# Reshaping a minibinder for a STAS/SEC14 domain protein

A lone tryptophan sits on a strand in this binding site, flanked by helices rich in leucine and phenylalanine. It belongs to our target, a STAS/SEC14 domain-containing protein from Pontibacter.

Target sequence: MENPFDFIEFRLDADKKLLYGKWLRDVNNAEYQSGLKYTYELIKDNAITRWLQNSTHLSPRALEDQKWVAEDFGLMLTQSPIKYIATVVPANSLHYPVLLSLREKAYRIFGKTKFMEIFETEEEALAWLIPNMQFYRLPAKILVPNTNHTL

The starting design is a two-helix, 64-residue minibinder: MKLTPEQIAESAKFMNERFDKAEAAAEELRRSGGKDPEARLKLLSYYYAFPILLESSYIFADAS

Predicted complex (target, then binder):
């Protein structure tokens, strides 16, 4: 299993059905969509039920990316076994009024289920995804292919 | 990068329109007694998109 991208890091725990994805820098539209498509393939191919996405290095997504997520990526995920999504966001992001309004609407429509949650640290997100695992540590990252051209 | 007030308003409008569509799909599914596969799939797609949309929204929502 190889990671084709240098802008997103993946770690996979097959025993826990957990995928860790961390955006390593801000990305353009093509990188964002290709990274998420590959994330979906990892989720599908490994029967992932628990997904941690660390977005602390992302800038705001342009409206085109928001539309793609709403109209395409969400539909893709319905074909996957995902059950829990934890998103890690920059510190202090949870105080923004637009976020609070959108969360309130989501709770009204979908109920206050345990399907998704937003965190400011990976430690909190992992504790939520895998309760009762006080000493859980993420596995090693999936390596980016190294060709003869790099050495 | 900081969004302009116009960009924030456009994103908020889009997000509210998506939630209105999700509410409509939920009502149609309720009205059908849970037996409308198209409404069910539509609602599920909004449900799965939602955590990623929230992430996208609040990252740029503050025009500080």
């Amino acid at each position: 299993m190889e990671n084709p991208f240098d802008f997103i890091e993946f770690r996979l725990d097959a025993d826990k059905k957990l995928l860790y994805g961390k955006w390593l820098r801000d990305v353009n539209n093509a990188e964002y969509q290709s990274g998420l498509k590959y994330t979906y393939e990892l989720i599908k191919d490994n029967a992932i039920t628990r997904w941690l996405q660390n977005s602390t290095h992302l800038s705001p997504r342009a409206l085109e990316d928001q539309k793609w997520v709403a109209e395409d990526f969400g539909l893709m995920l319905t074909q996957s076994p995902i059950k829990y999504i934890a998103t890690v966001v920059p510190a202090n992001s949870l105080h923004y009024p637009v976020l609070l309004s959108l969360r309130e609407k989501a709770y009204r429509i979908f109920g206050k289920t345990k399907f998704m949650e937003i965190f400011e640290t990976e430690e909190e997100a992992l504790a939520w995804l895998i309760p009762n695992m006080q000493f859980y540590r993420l596995p090693a990252k999936i390596l980016v292919p190294n060709t003869n051209h790099t050495l | 990068m900081k969004l302009t007030p116009e960009q924030i308003a456009e994103s908020a409008k889009f997000m509210n329109e998506r939630f209105d569509k999700a509410e409509a799909a939920a009502e149609e599914l309720r009205r059908s007694g849970g037996k409308d596969p198209e409404a069910r799939l539509k609602l599920l797609s909004y449900y799965y998109a939602f955590p990623i949309l929230l992430e996208s929204s609040y990252i740029f929502a503050d025009a500080s």

All structures and outcomes here are computed predictions about the interface, not measurements. Each candidate makes its replacements in the binder, working from the best design so far.

## L41V, F50Y and I52W

Q: Does this candidate outperform the starting design at binding?

A: No, they are predicted to perform alike. On the binder's second helix, W52 keeps isoleucine's contacts with target W51, V69 and F73 and adds Q53, L77 and I85. However, binder Y50 loses target L102 and F110, and the shorter V41 hardly reaches the target. Gains and losses may cancel.

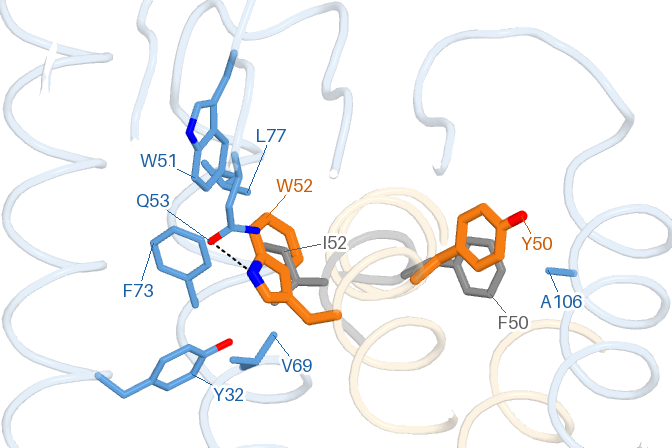
I52W and F50Y near target W51, F73 and A106, with old side chains gray, new ones orange and target residues blue. Here and below, any dashes link polar atoms that lie close in one sampled model; the discussion ignores those that don't recur across predictions.

## Y47W, Y48R and E55S

Q: Is this candidate worth synthesizing for tighter binding?

A: Probably not; predicted binding looks unchanged. Binder W47 trades a hydrogen bond to target T113 for packing against A106 and M116. Binder R48 keeps target L77, perhaps through its hydrocarbon stem, while serine gives up glutamate's hydrogen bond to target S55.

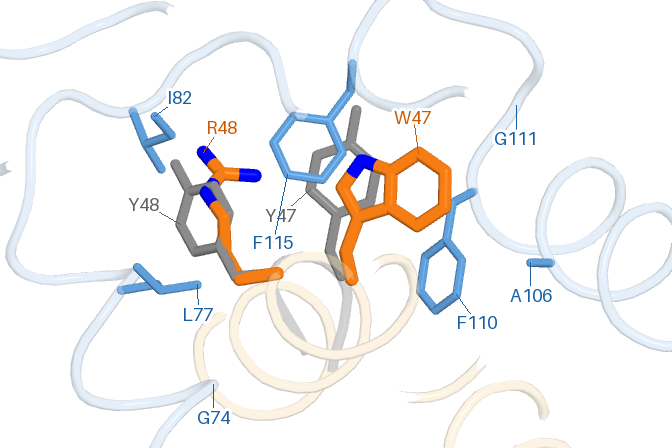
Y48R and Y47W among target L77, F110 and F115.

## S11K, F14L and I59A

Q: Would this candidate be preferred for engaging the target?

A: No, the starting design is predicted to bind better. There, binder S11 hydrogen-bonds to target Q66, F14 lies across target L63, Q66, K67 and A70, and I59 meets target P60. The candidate cannot be placed reliably, so disruption of these contacts is only a plausible explanation.

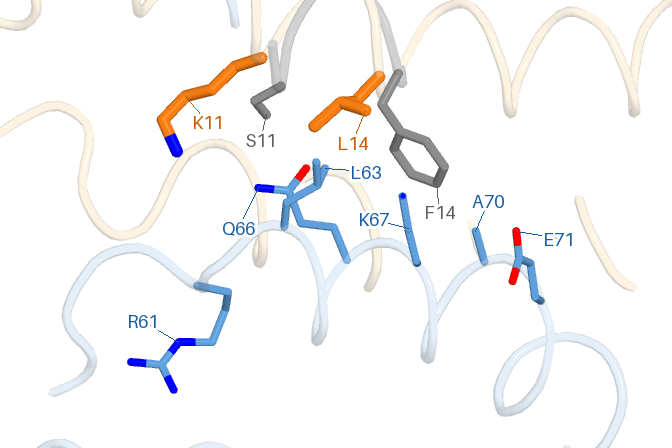
F14L and S11K laid onto the earlier pose, beside target L63, Q66 and K67.

## M1F, E10L and I59V

Q: Do these replacements strengthen or weaken the complex?

A: Neither, in the prediction. At the binder's tip, F1 finds target D26 and V27, but L10 only grazes target L63 and V59 lets go of target P60. The new packing may just offset the losses.

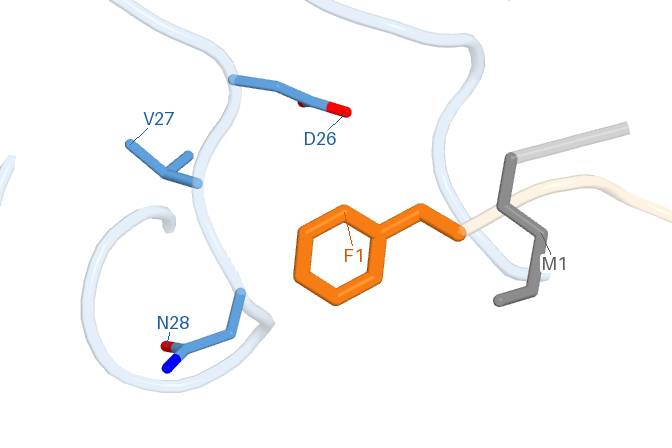
M1F near target D26 and V27, with the old binder laid onto the new pose.

## Y48F, P51A and S56N

Q: Would you expect these replacements to help the binder engage?

A: Yes, they are predicted to help, and all three carry forward. Without tyrosine's hydroxyl, binder F48 keeps target L77, T78 and I82 and adds G74 and I85, a largely nonpolar patch. Binder N56 gains a hydrogen bond to target R61's backbone. A51 touches less of the target than proline does, but may steady the binder's helix. Their individual contributions cannot be separated.

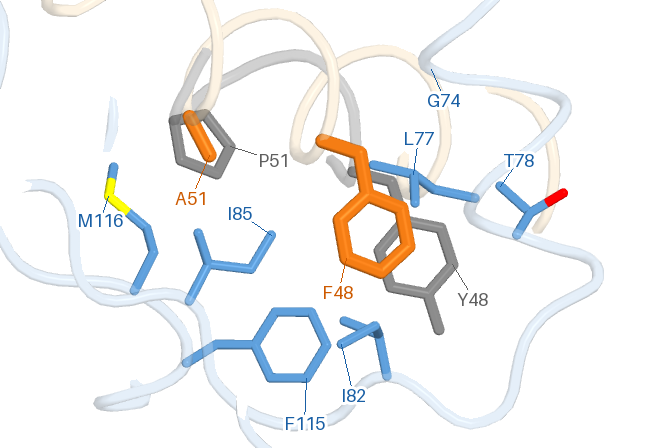
Y48F and P51A among target L77, I82, I85 and M116.

## S45E and A61V

Q: Does this candidate outperform the best design so far?

A: No, modelled binding is similar. Binder E45 rests against target L75 just as serine does, with no new partner for its charge. Binder V61 exchanges contact with target Y96 for a brush with V98.

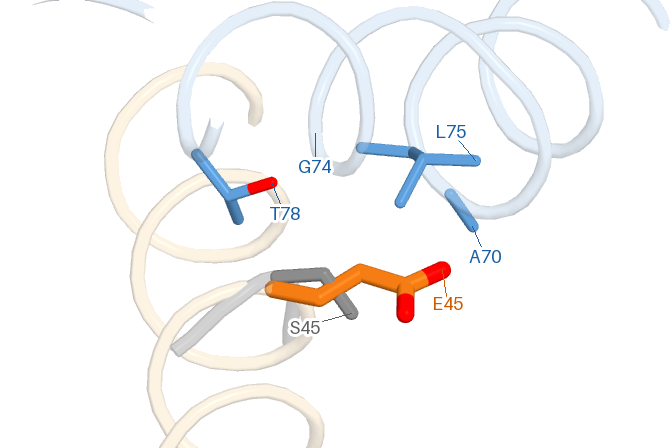
S45E beside target G74, L75 and T78.

## L41A, E55D and Y58D

Q: If tighter binding is the goal, is this candidate worth making?

A: No, it is predicted to bind far worse. Before replacement, binder L41 meets target L75 and T78, E55 hydrogen-bonds to target Y32, and Y58 covers target P60 and Y96. Shorter side chains may miss these partners, though the new pose is too uncertain to tell.

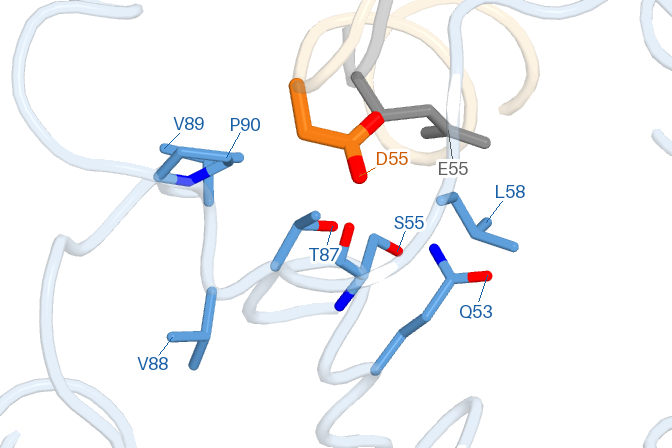
E55D near target S55, T87 and V89.

## Y47W and Y58W

Q: Would this candidate be preferred over the best design so far?

A: No; neither is expected to bind better. Binder W47 adds target I85 and K114 but forfeits a hydrogen bond to M116's backbone. Binder W58 keeps target P60 and swaps Y96 for H95. The larger rings bring no apparent net gain.

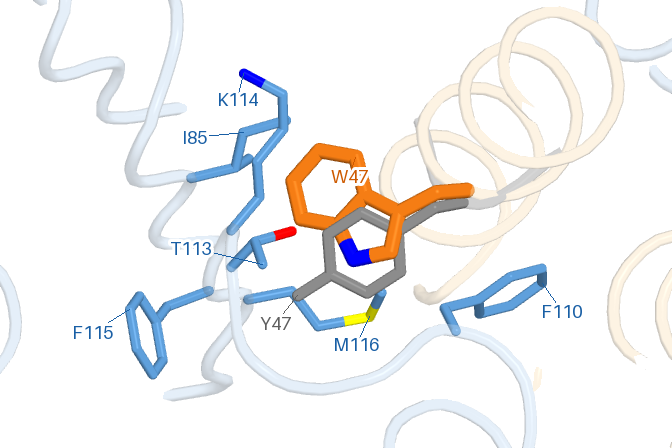
Y47W among target I85, F110, K114 and M116.

## Y47F, I52L and Y58R

Q: Do these replacements make the complex stronger or weaker?

A: Stronger, by prediction, and all three are kept. Binder F47 retains target F110, F115 and M116, suggesting that tyrosine's hydrogen bond is dispensable. Binder L52 stays against target W51, V69 and F73. R58 preserves the old packing and hydrogen-bonds to target L58's backbone, one possible contributor to the shared gain.

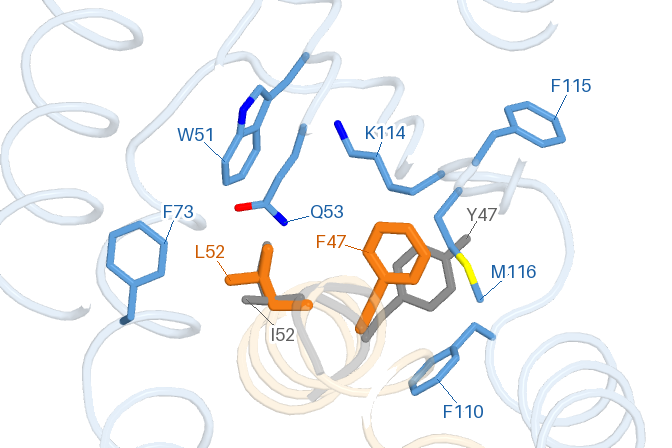
I52L and Y47F near target W51, F73, F110 and F115.

## A22V and A63E

Q: Should this pair help the binder engage?

A: No, it is expected to hinder engagement severely. Binder A22 sits against target F110, whereas V22 only skims target I109. Branched valine may fit this helical spot poorly. Binder position 63 has no stable contact either way, so any effect of its new charge is unexplained.

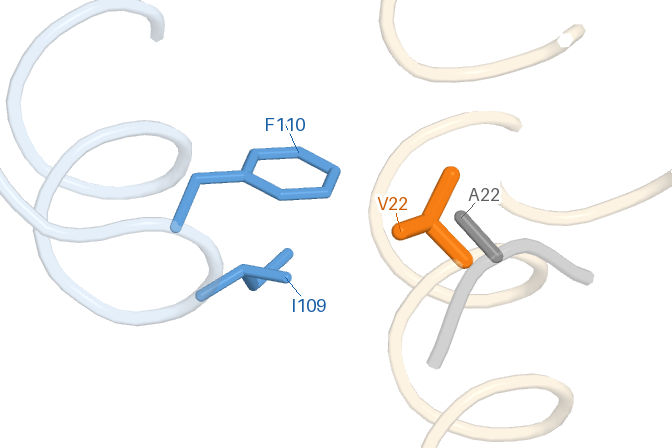
A22V beside target I109 and F110.

## F19P, F48V and N56L

Q: Does this candidate bind better than the best design so far?

A: No, predicted binding is far worse, and no dependable pose emerges. Proline removes the binder ring spanning target L102, K105, A106 and I109, and may distort the first helix. Valine offers less packing surface than binder F48, and leucine's side chain cannot hydrogen-bond to target R61.

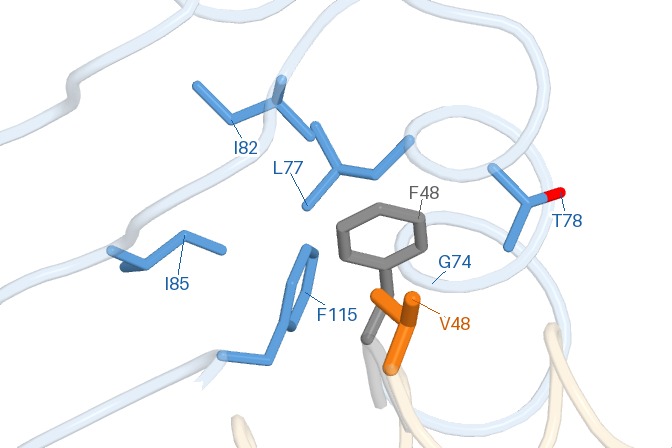
F48V among target L77, T78, I82 and I85.

## S11Y, E23L and L44Q

Q: Is this candidate worth synthesizing for a tighter grip?

A: No, it is predicted to bind much worse. Bulky tyrosine may not fit where binder S11 bonds to target Q66, and glutamine makes the leucine position beside target T78 polar. Binder E23 has little contact to lose. With no trustworthy pose, the cause stays open.

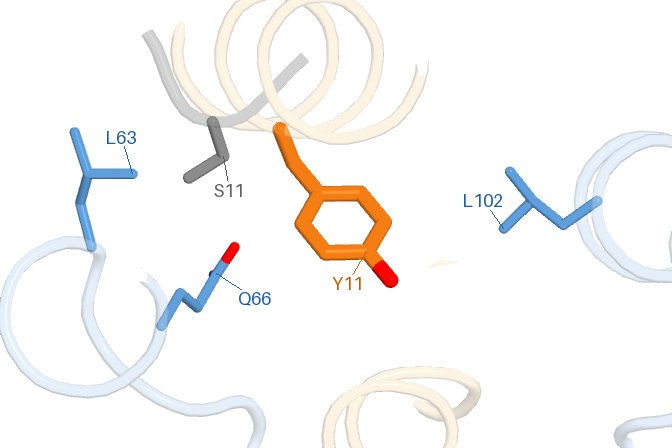
S11Y near target L63, Q66 and L102.

## F14Y, F48M and A49L

Q: Would you choose this candidate for engaging the target?

A: No, the best design so far has far better computed binding. Binder Y14 gains a hydrogen bond to target E71, but M48 loses target G74, T78, I82 and I85, and L49 loses target V69. The binder shifts and its L52 leaves target W51, suggesting that a new polar bond cannot offset disrupted packing.

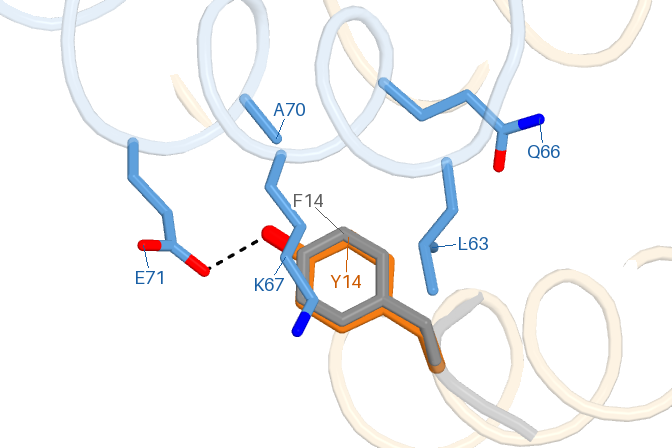
F14Y beside target L63, K67 and E71.

## L43A, N56F and F60L

Q: Does this trio strengthen or weaken the complex?

A: It greatly weakens the modelled complex. Binder F56 touches target R61 without asparagine's hydrogen bond, and A43 scarcely reaches target F110. Binder L60 keeps target V98 and L102, making the other two the likelier causes.

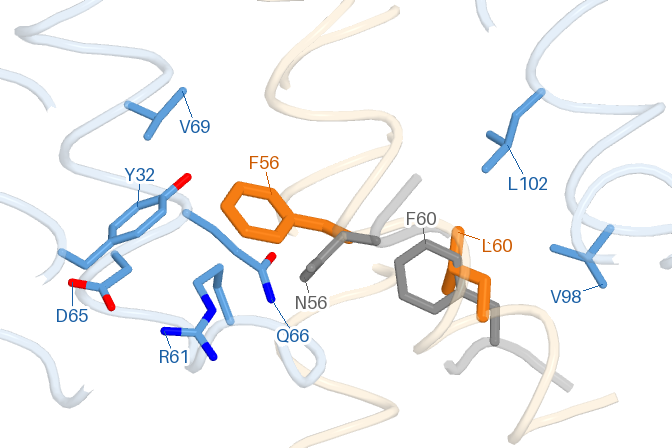
N56F and F60L near target R61, Q66, V98 and L102.

## L41K, F60Y and A63K

Q: Would you expect these replacements to aid engagement?

A: No, predicted engagement seems unaffected. Binder K41 still meets target T78, Y60 still meets target V98 and L102, and K63 finds no lasting partner. Binder F50 sheds some packing without evident cost.

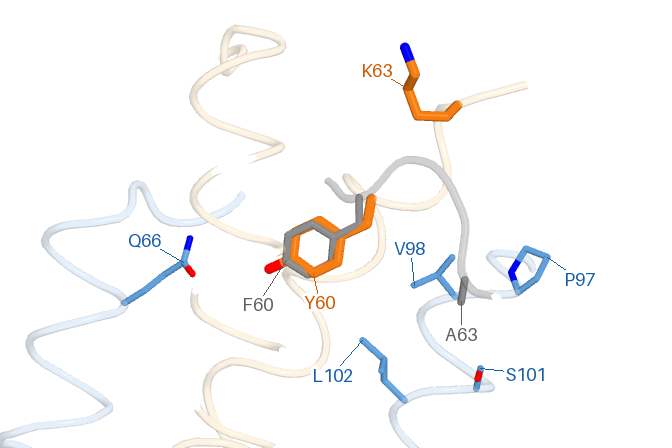
F60Y and A63K with target V98, S101 and L102.

## L43Q and F48L

Q: Does this candidate outperform the best design so far?

A: No, it is predicted to underperform by a wide margin. Binder L48 keeps target L77 and T78 but loses G74, I82 and I85, while Q43 sets a polar amide against target F110. Either may compromise hydrophobic packing.

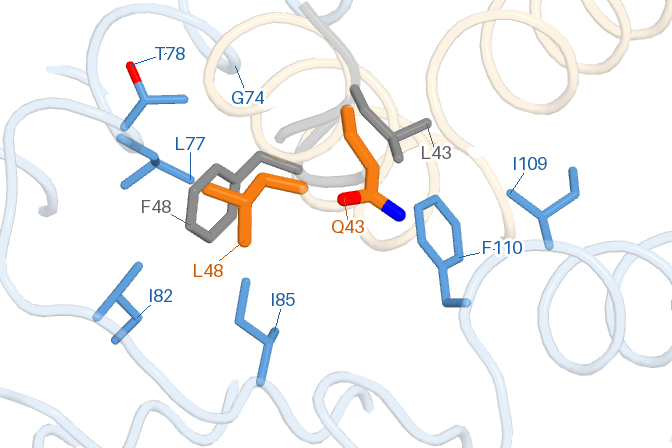
F48L and L43Q among target L77, I82, I85 and F110.

## Q7E and S57A

Q: Is this candidate worth making for tighter binding?

A: Likely yes: predicted binding improves, and both replacements stay. Their own contacts do not explain why. Binder position 7 still lacks a steady partner, and A57, like serine, only brushes target V98, L99 and L102. Alanine may better suit the helix and these nonpolar neighbours.

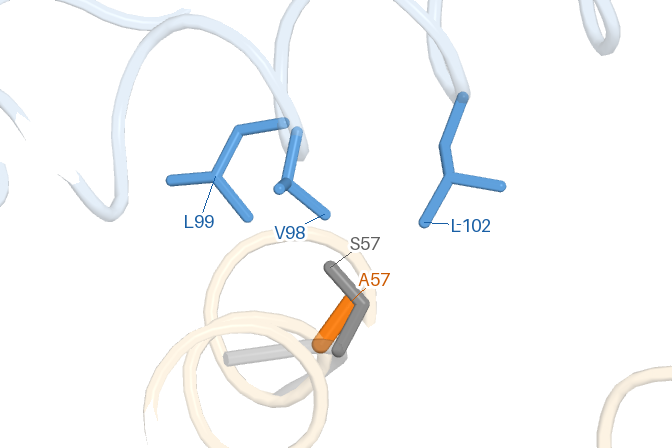
S57A beside target V98, L99 and L102.

## What this target wants

The overall best design combines Q7E, Y47F, Y48F, P51A, I52L, S56N, S57A and Y58R, and is predicted to bind far better than the start.

Final sequence: MKLTPEEIAESAKFMNERFDKAEAAAEELRRSGGKDPEARLKLLSYFFAFALLLENARIFADAS

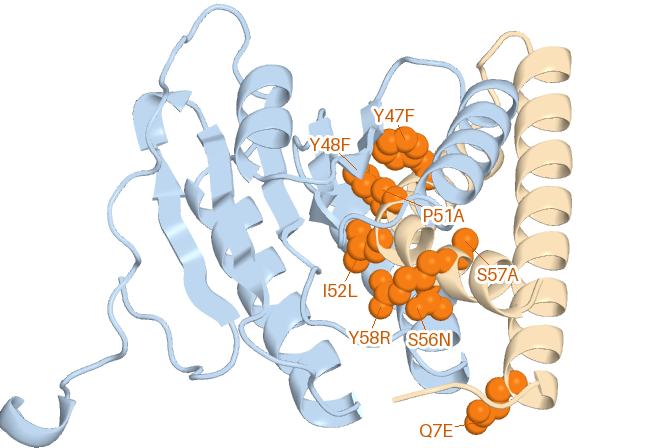
The final complex, with the target pale blue, the binder pale orange and changed side chains as orange spheres.

The predictions favor a hydrophobic face on the binder's second helix: F47 and F50 against target F110 and M116, F48 reaching target I82 and I85, and L52 against target W51, with alanines at binder positions 49, 51 and 57. Further along, they favor hydrogen-bond donors, N56 and R58, for the backbone of target R61 and L58. On the binder's first helix, they favor aromatic F14 and F19 alongside small S11 and A22.

They disfavor candidates that give binder position 48 an aliphatic side chain, make 56 hydrophobic, enlarge 11, strip the leucine from 43 or put proline at 19. Because the replacements come in groups, these are leads rather than isolated effects. Overall, the predictions favor close nonpolar fit, bordered by backbone hydrogen bonds, over added bulk.